The target is a bacterial HicB family antitoxin: MMEHKGYLAHTEFDDEGNVFHGEVVNVRDVITFQGKTVEELRRAFQDSVEDYLTFCADRGEEPERPFAGRFTVRLSPEQHRRVVLAAEKAGKGIEKWMTKVVTQAAGSGTEGKSRKLSSQPLQPMRQTARRSS

The starting design is a 72-residue minibinder: QRPLARDERELVLIDPETGRPIAIVMARRRPSGAWSFFVDARSEARRERVRRLLRAAVRPDGTLDPALLRPQ

This is the structural model for those sequences.
Amino acid sequence: MMEHKGYLAHTEFDDEGNVFHGEVVNVRDVITFQGKTVEELRRAFQDSVEDYLTFCADRGEEPERPFAGRFTVRLSPEQHRRVVLAAEKAGKGIEKWMTKVVTQAAGSGTEGKSRKLSSQPLQPMRQTARRSS
Amino acid sequence: QRPLARDERELVLIDPETGRPIAIVMARRRPSGAWSFFVDARSEARRERVRRLLRAAVRPDGTLDPALLRPQ
């Protein structure tokens, strides 16, 4: 997914129009662009973000941040109950508990595994690598 | 269809089913031919409809369809 100044783009090819379409995601504002090649599309993306920022500045308006720190999840009633009880058991408000859990999951899964793939002969981890929750 | 006088404009997005305005769109055309549109789209359903209409409003030659996007 293309990124520019923290804004992310989703793109698709329009076979009928023979053109790529792009949109900035993770903001409420609608920011869209197009290009006929991948290189044109990347340029159009960057230009669209810069135009949006310039347009906001020219009008004295603050641009929407691409990562505002807010999103919505949809839970079943049973999932919702379990989340509330887990937060209570941890002694946290649900927002703090979710922030901790989500950021740990997002940050804990990438770094150690990429080092393991970097040409070292495999030394198996012993079975004693059990850890409690 | 006359060319845009400027590369930035406030336009009105028209709902083709009703003929009524549904959003104010801030638009700018870059020298690359890309359009930058932005609209305050507060709901996901409205956001998706606005996005589809904006895509339809850009003709293959890069001009805007006046049935969908009009000056105020």
């Amino acid at each position: 997914m293309m990124e520019h100044k923290g804004y992310l783009a989703h793109t698709e090819f329009d076979d009928e129009g023979n053109v790529f379409h792009g949109e900035v995601v993770n903001v409420r504002d609608v920011i869209t662009f197009q290009g006929k090649t991948v290189e044109e599309l990347r340029r159009a993306f960057q230009d669209s973000v810069e135009d949006y920022l310039t347009f906001c500045a020219d009008r004295g308006e603050e641009p929407e941040r691409p990562f505002a720190g807010r999103f919505t999840v949809r839970l079943s009633p049973e999932q919702h109950r379990r989340v509330v009880l887990a937060a209570e058991k941890a002694g946290k408000g649900i927002e703090k508990w979710m922030t901790k859990v989500v950021t740990q999951a997002a940050g804990s899964g990438t770094e150690g595994k990429s080092r393991k793939l970097s040409s070292q002969p495999l030394q198996p981890m012993r079975q004693t690598a059990r850890r409690s929750s | 269809q006359r060319p845009l006088a400027r590369d930035e404009r406030e336009l009105v997005l028209i709902d083709p089913e009703t003929g009524r305005p549904i959003a104010i769109v801030m638009a700018r055309r870059r020298p690359s031919g890309a359009w930058s549109f932005f609209v305050d789209a507060r709901s996901e359903a409205r956001r998706e409809r606005v996005r589809r209409l904006l895509r339809a409003a850009v003709r293959p030659d890069g001009t805007l369809d006046p049935a969908l996007l009009r000056p105020q």

The site is a target strand running from V30 to Q34, beside a helix bearing acidic D47 and D51 and aromatic Y52 and F55. The binder's third strand lies along that target strand, its second strand faces the acids, and its helix reaches target E12, H21 and E23. All structures and outcomes here are model predictions, untested by experiment. Every change is made in the binder.

Trial 1 makes W35→I, F38→V, A41→W and R47→I. Binder F38 rests against target Y52 and F55, and R47 against target V30, while W35 and A41 only graze the site. Binding is evaluated for the set and predicted to suffer. No reliable pose emerges, so no single change can be blamed.

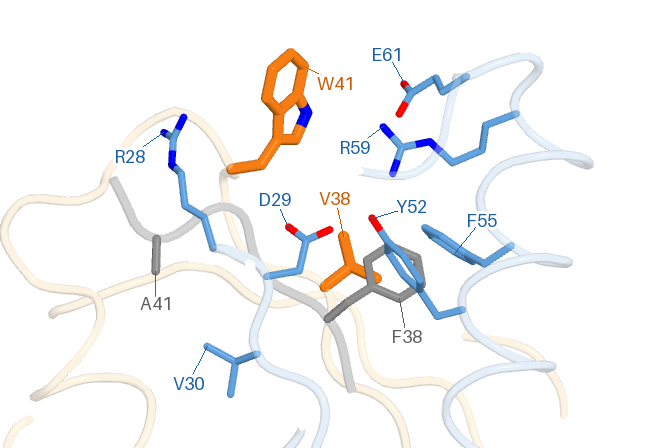
F38→V and A41→W near target R28, V30, Y52 and F55, with old side chains gray, new ones orange and target residues blue. The close-ups each come from a single predicted structure, whose polar contacts are dashed; the discussion ignores those that don't recur across predictions.

Trial 2 makes M26→L, F37→Y, V39→M and R55→N. M26 has no stable contact, F37 skims the target strand, V39 pairs with the backbone of target V30, and R55 meets target E12 and H21. The predicted affinity trails that of the starting design. The binder cannot be placed confidently, leaving the cause open.

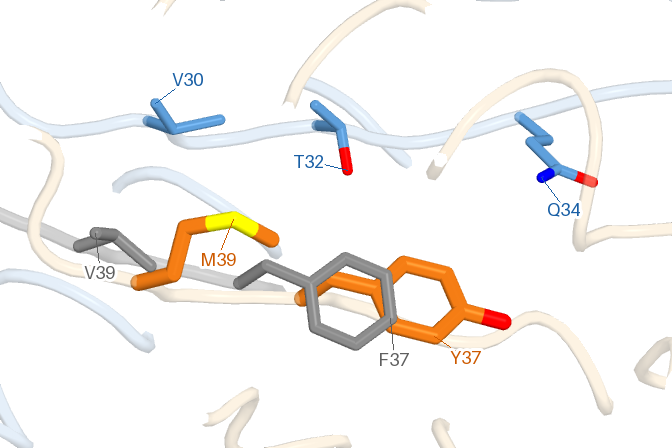
F37→Y and V39→M beside target V30, T32 and Q34.

Trial 3 makes R30→H, S32→K, F38→L and V39→M. R30 forms salt bridges with target D47 and D51, S32 has no regular partner, and F38 and V39 meet the target's aromatic pair and V30, respectively. Together, the changes are predicted to be neutral. L38 adds target D29 and I31, but H30 loses the bridges, M39 loses the backbone bond, and K32 nears the like-charged target R43. Gains and losses may cancel.

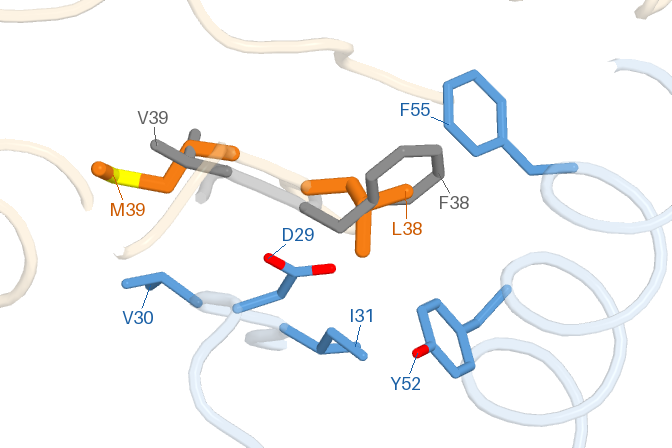
F38→L and V39→M among target D29, V30, I31, Y52 and F55.

Trial 4 makes F37→V, R42→Q, L54→S and R55→H. R55 forms a salt bridge with target E12 and leans on target H21; the other three touch the target only lightly. In the model, this set hurts binding. There is no dependable pose to explain why.

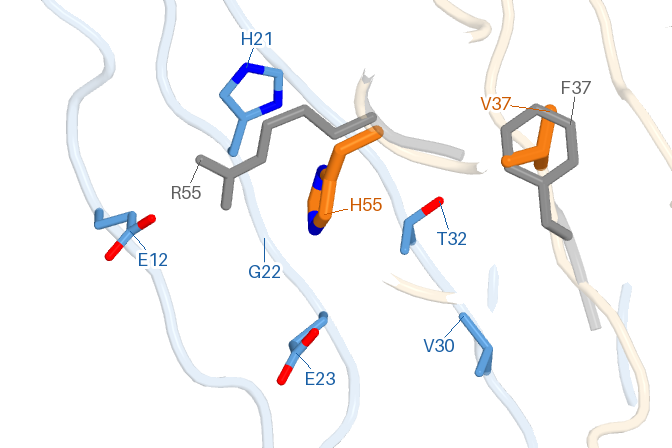
R55→H and F37→V near target E12, H21, V30 and T32.

Trial 5 makes R55→L alone, replacing the partner of target E12 and H21. The computed affinity about equals that of the starting design. Leucine keeps the contact with target H21 and gives up the salt bridge, which suggests the bridge contributes little.

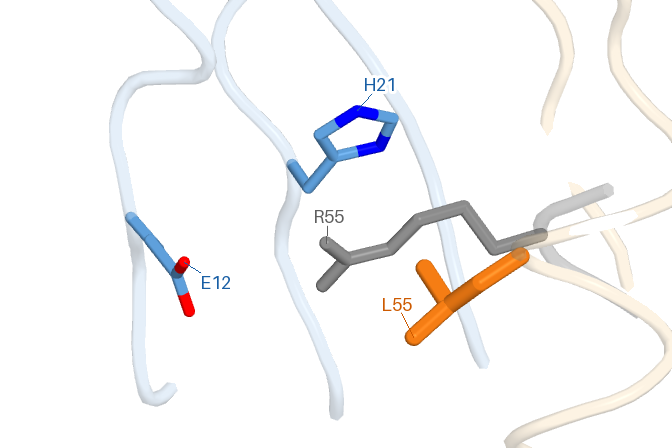
R55→L with target E12 and H21.

Trial 6 makes M26→K, S36→T, R51→W and V58→T. M26 lacks a steady partner, S36 brushes target T32, S48 and D51, R51 pairs with target E23, and V58 touches target Q34. The combination is expected to be neutral for binding. T36 meets target F33 and W51 spreads over target H21, G22, E23 and T32. Binder R47 takes over the salt bridge to target E23, perhaps compensating.

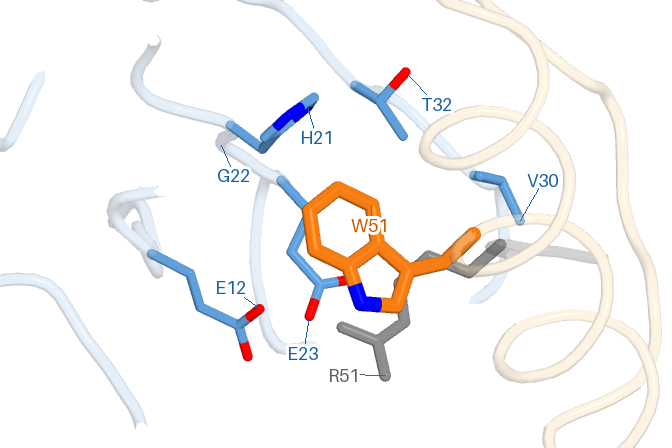
R51→W near target H21, G22, E23 and T32.

Trial 7 isolates S36→T, where serine lightly contacts target T32, S48 and D51. This neither helps nor hurts modelled binding. Threonine hydrogen-bonds to target S48, so a small hydroxyl side chain seems to fit, though the bond brings no clear gain.

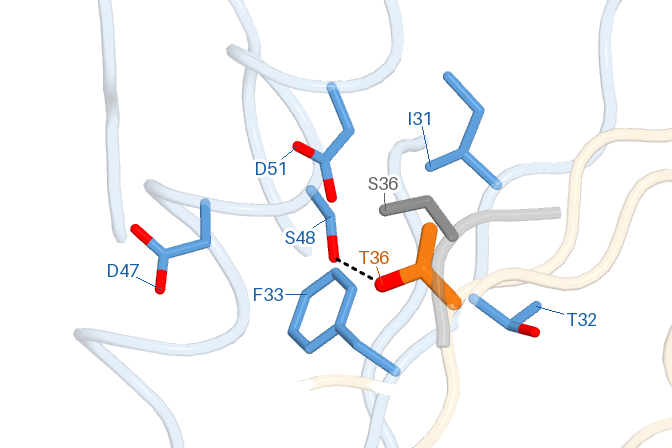
S36→T beside target T32, F33, S48 and D51.

Trial 8 makes V12→T, M26→L, R30→T and V39→I. V12 and M26 make no lasting contact, R30 bridges to target D47 and D51, and V39 bonds to target V30. Predicted affinity roughly matches that of the starting design. L26 reaches target F55, T30 meets target A44, and I39 keeps the backbone bond. The new packing may offset the lost salt bridges.

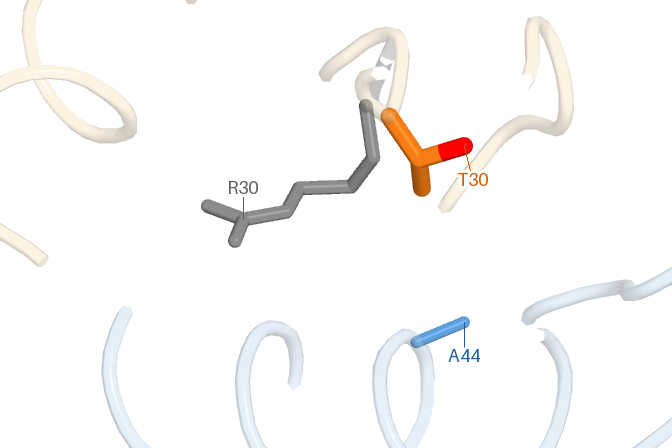
R30→T near target A44, with the old binder laid onto the new pose.

Trial 9 makes R55→K at the contact with target E12 and H21. Applied to this binder, it is predicted to be neutral. Lysine preserves both the salt bridge and the packing, as might be expected of another long, positive side chain.

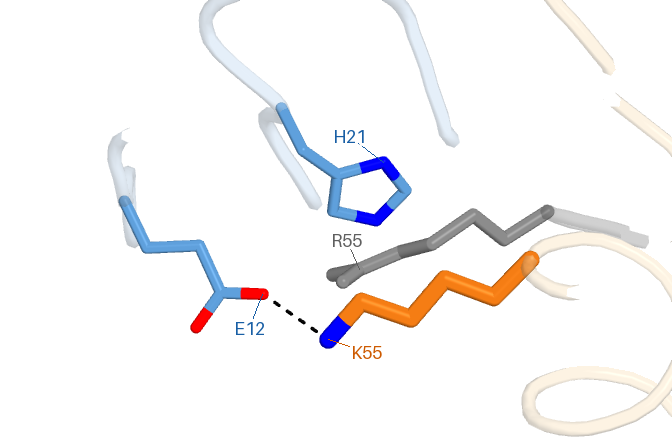
R55→K with target E12 and H21.

Trial 10 makes S36→E, V39→I, A41→R and R51→G. S36 and A41 have marginal contacts, V39 bonds to target V30, and R51 pairs with target E23. Computed binding comes out weaker, with no trustworthy pose. Glutamate might be repelled by target D51, and glycine might loosen the binder's helix, but neither is tested alone.

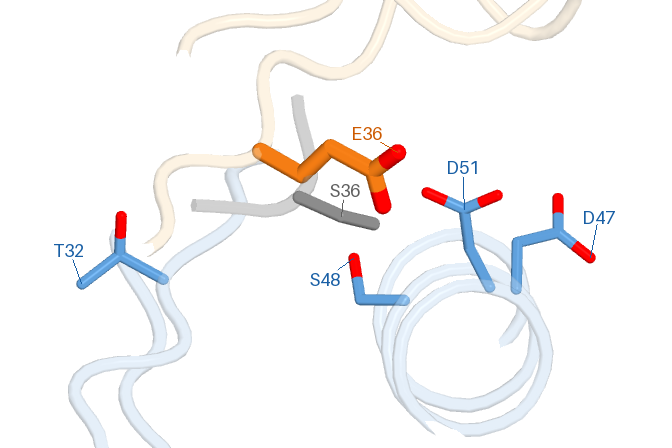
S36→E near target T32, D47, S48 and D51.

Trial 11 makes V58→M, in a loop resting on target Q34. The expected affinity is level with that of the starting design. Methionine touches the same residue, so its extra length apparently adds little.

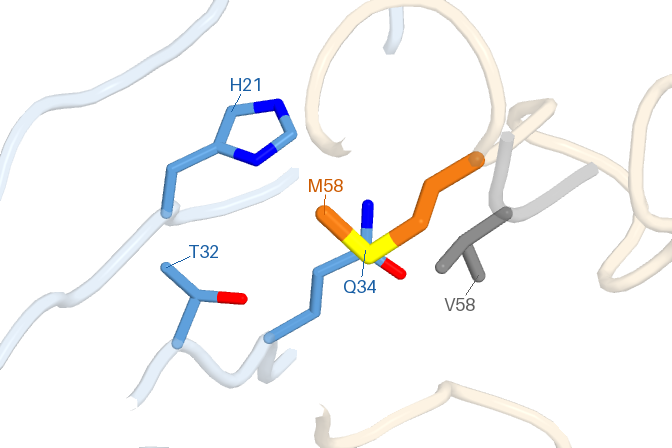
V58→M beside target H21, T32 and Q34.

Trial 12 makes V50→S, where the binder's helix sits against target V30. The change is predicted to be neutral for binding. Serine hardly reaches that valine, implying that this hydrophobic contact is dispensable.

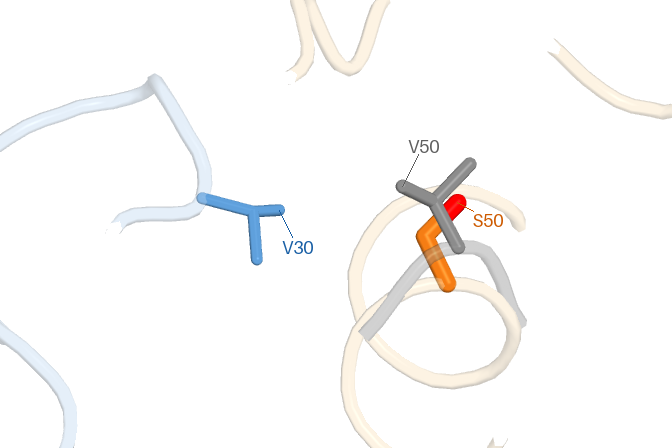
V50→S with target V30.

Trial 13 makes S36→K, replacing the serine that grazes target T32, S48 and D51. Evaluated on its own, it hurts predicted binding, and no convincing pose remains. The nearby target acids might seem to invite a positive charge, but lysine is probably too long for a spot that accepts serine and threonine.

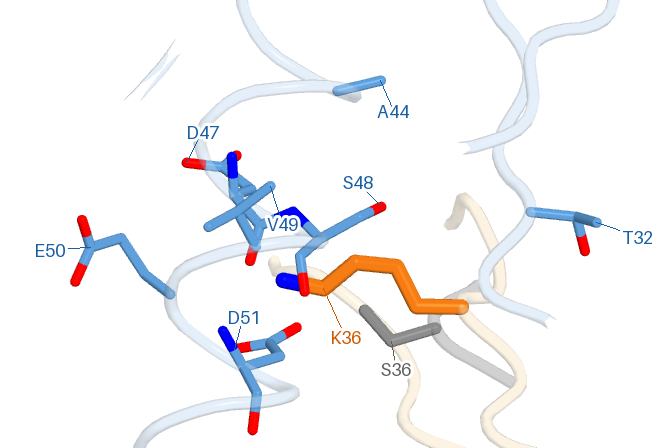
S36→K near target T32, D47, S48 and D51, with the variant laid onto the earlier design's pose.

Trial 14 makes E10→K, S36→N, L54→F and V58→M. E10 has no consistent contact, S36 and L54 skim the site, and V58 lies against target Q34. The modelled affinity falls below that of the starting design, still the best design so far. The pose is too uncertain to show a cause.

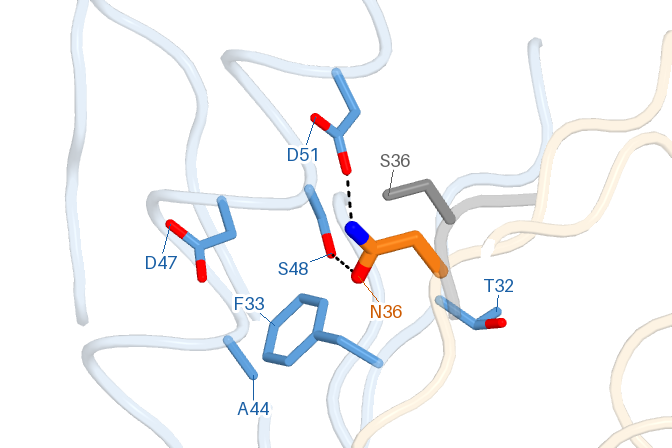
S36→N among target T32, F33, D47, S48 and D51.

Trial 15 makes F38→L alone, at the third-strand contact with target Y52 and F55. It is predicted to be strongly beneficial, and the variant becomes the best design so far. Leucine retains both aromatic partners and adds target I31, while binder W35 gains a backbone hydrogen bond with target Q34. The smaller hydrophobic side chain may let the strands settle together. The accompanying changes in trial 3 presumably masked this benefit.

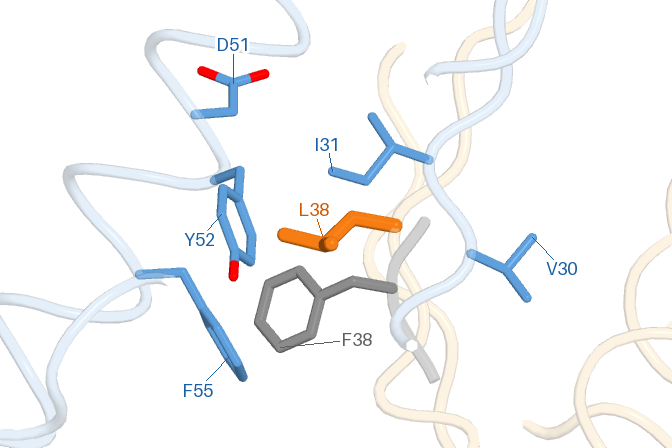
F38→L among target I31, D51, Y52 and F55.

Trial 16 builds on that variant with L38→F, D40→R, V50→S and R55→L. L38 contacts target I31, Y52 and F55, and loop residue D40 sits against the like-charged target D29. V50 touches target V30, and R55 engages target E12 and H21. The set greatly helps predicted binding over the best design so far, and all four changes are kept.

R40 forms salt bridges with target D29 and E61, lies along target F55 and C56, and hydrogen-bonds to the backbone of target E62. Next to it, binder A41 gains contacts with target R28 and D29. The restored F38 touches target I31, D51, Y52 and F55, while S50 and L55 shed contacts. Since V50→S and R55→L were each neutral alone and F38 is the starting residue, turning repulsion into attraction at position 40 is the likeliest explanation, although D40→R is never tested by itself.

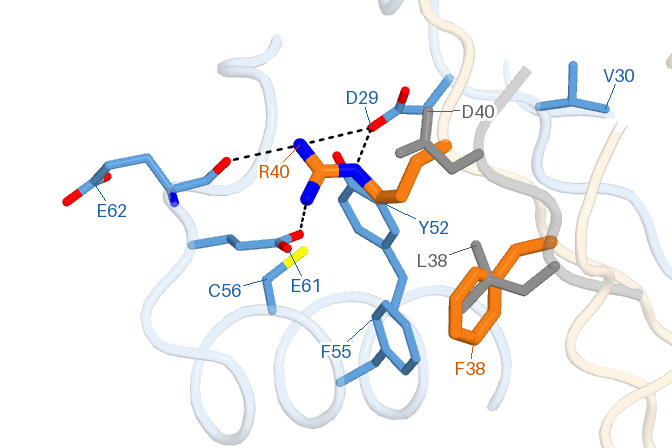
D40→R and L38→F near target D29, Y52, F55, C56, E61 and E62.

The best design overall comes from trial 16. It differs from the start by D40→R, V50→S and R55→L, and is predicted to bind far better, through a confidently modelled interface.

Its sequence is: QRPLARDERELVLIDPETGRPIAIVMARRRPSGAWSFFVRARSEARRERSRRLLLAAVRPDGTLDPALLRPQ

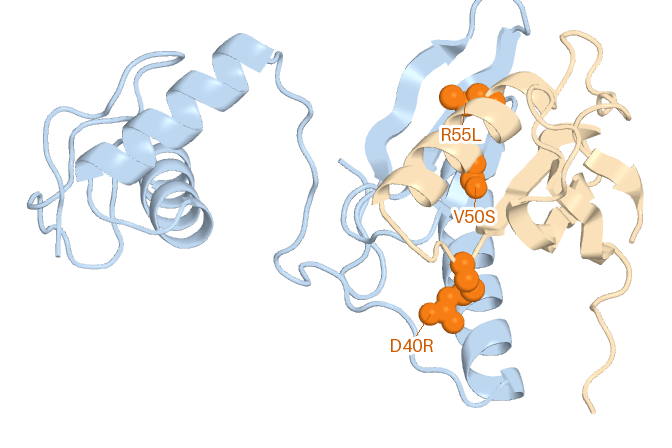
The whole final complex, with the target pale blue, the binder pale orange and side chains that differ from the start as orange spheres.

Against this target, the predictions favor a binder strand that pairs backbone to backbone, here through positions 35, 37 and 39 with target Q34, T32 and V30. Binder position 38 needs a hydrophobic side chain against target I31, Y52 and F55. Leucine is favored over phenylalanine in the starting design, but the two are not compared alongside R40. At position 40, the predictions point to a long, positive side chain that reaches target D29 and E61.

Binder arginines 28, 30 and 51 complement target D51, D47 and E23, though the latter two can be replaced in some combinations without predicted loss. Positions 50, 55 and 58 tolerate the single changes tried. The predictions favor keeping position 36 small, as serine or threonine, and avoiding both lysine there and, probably, an acid facing target D29.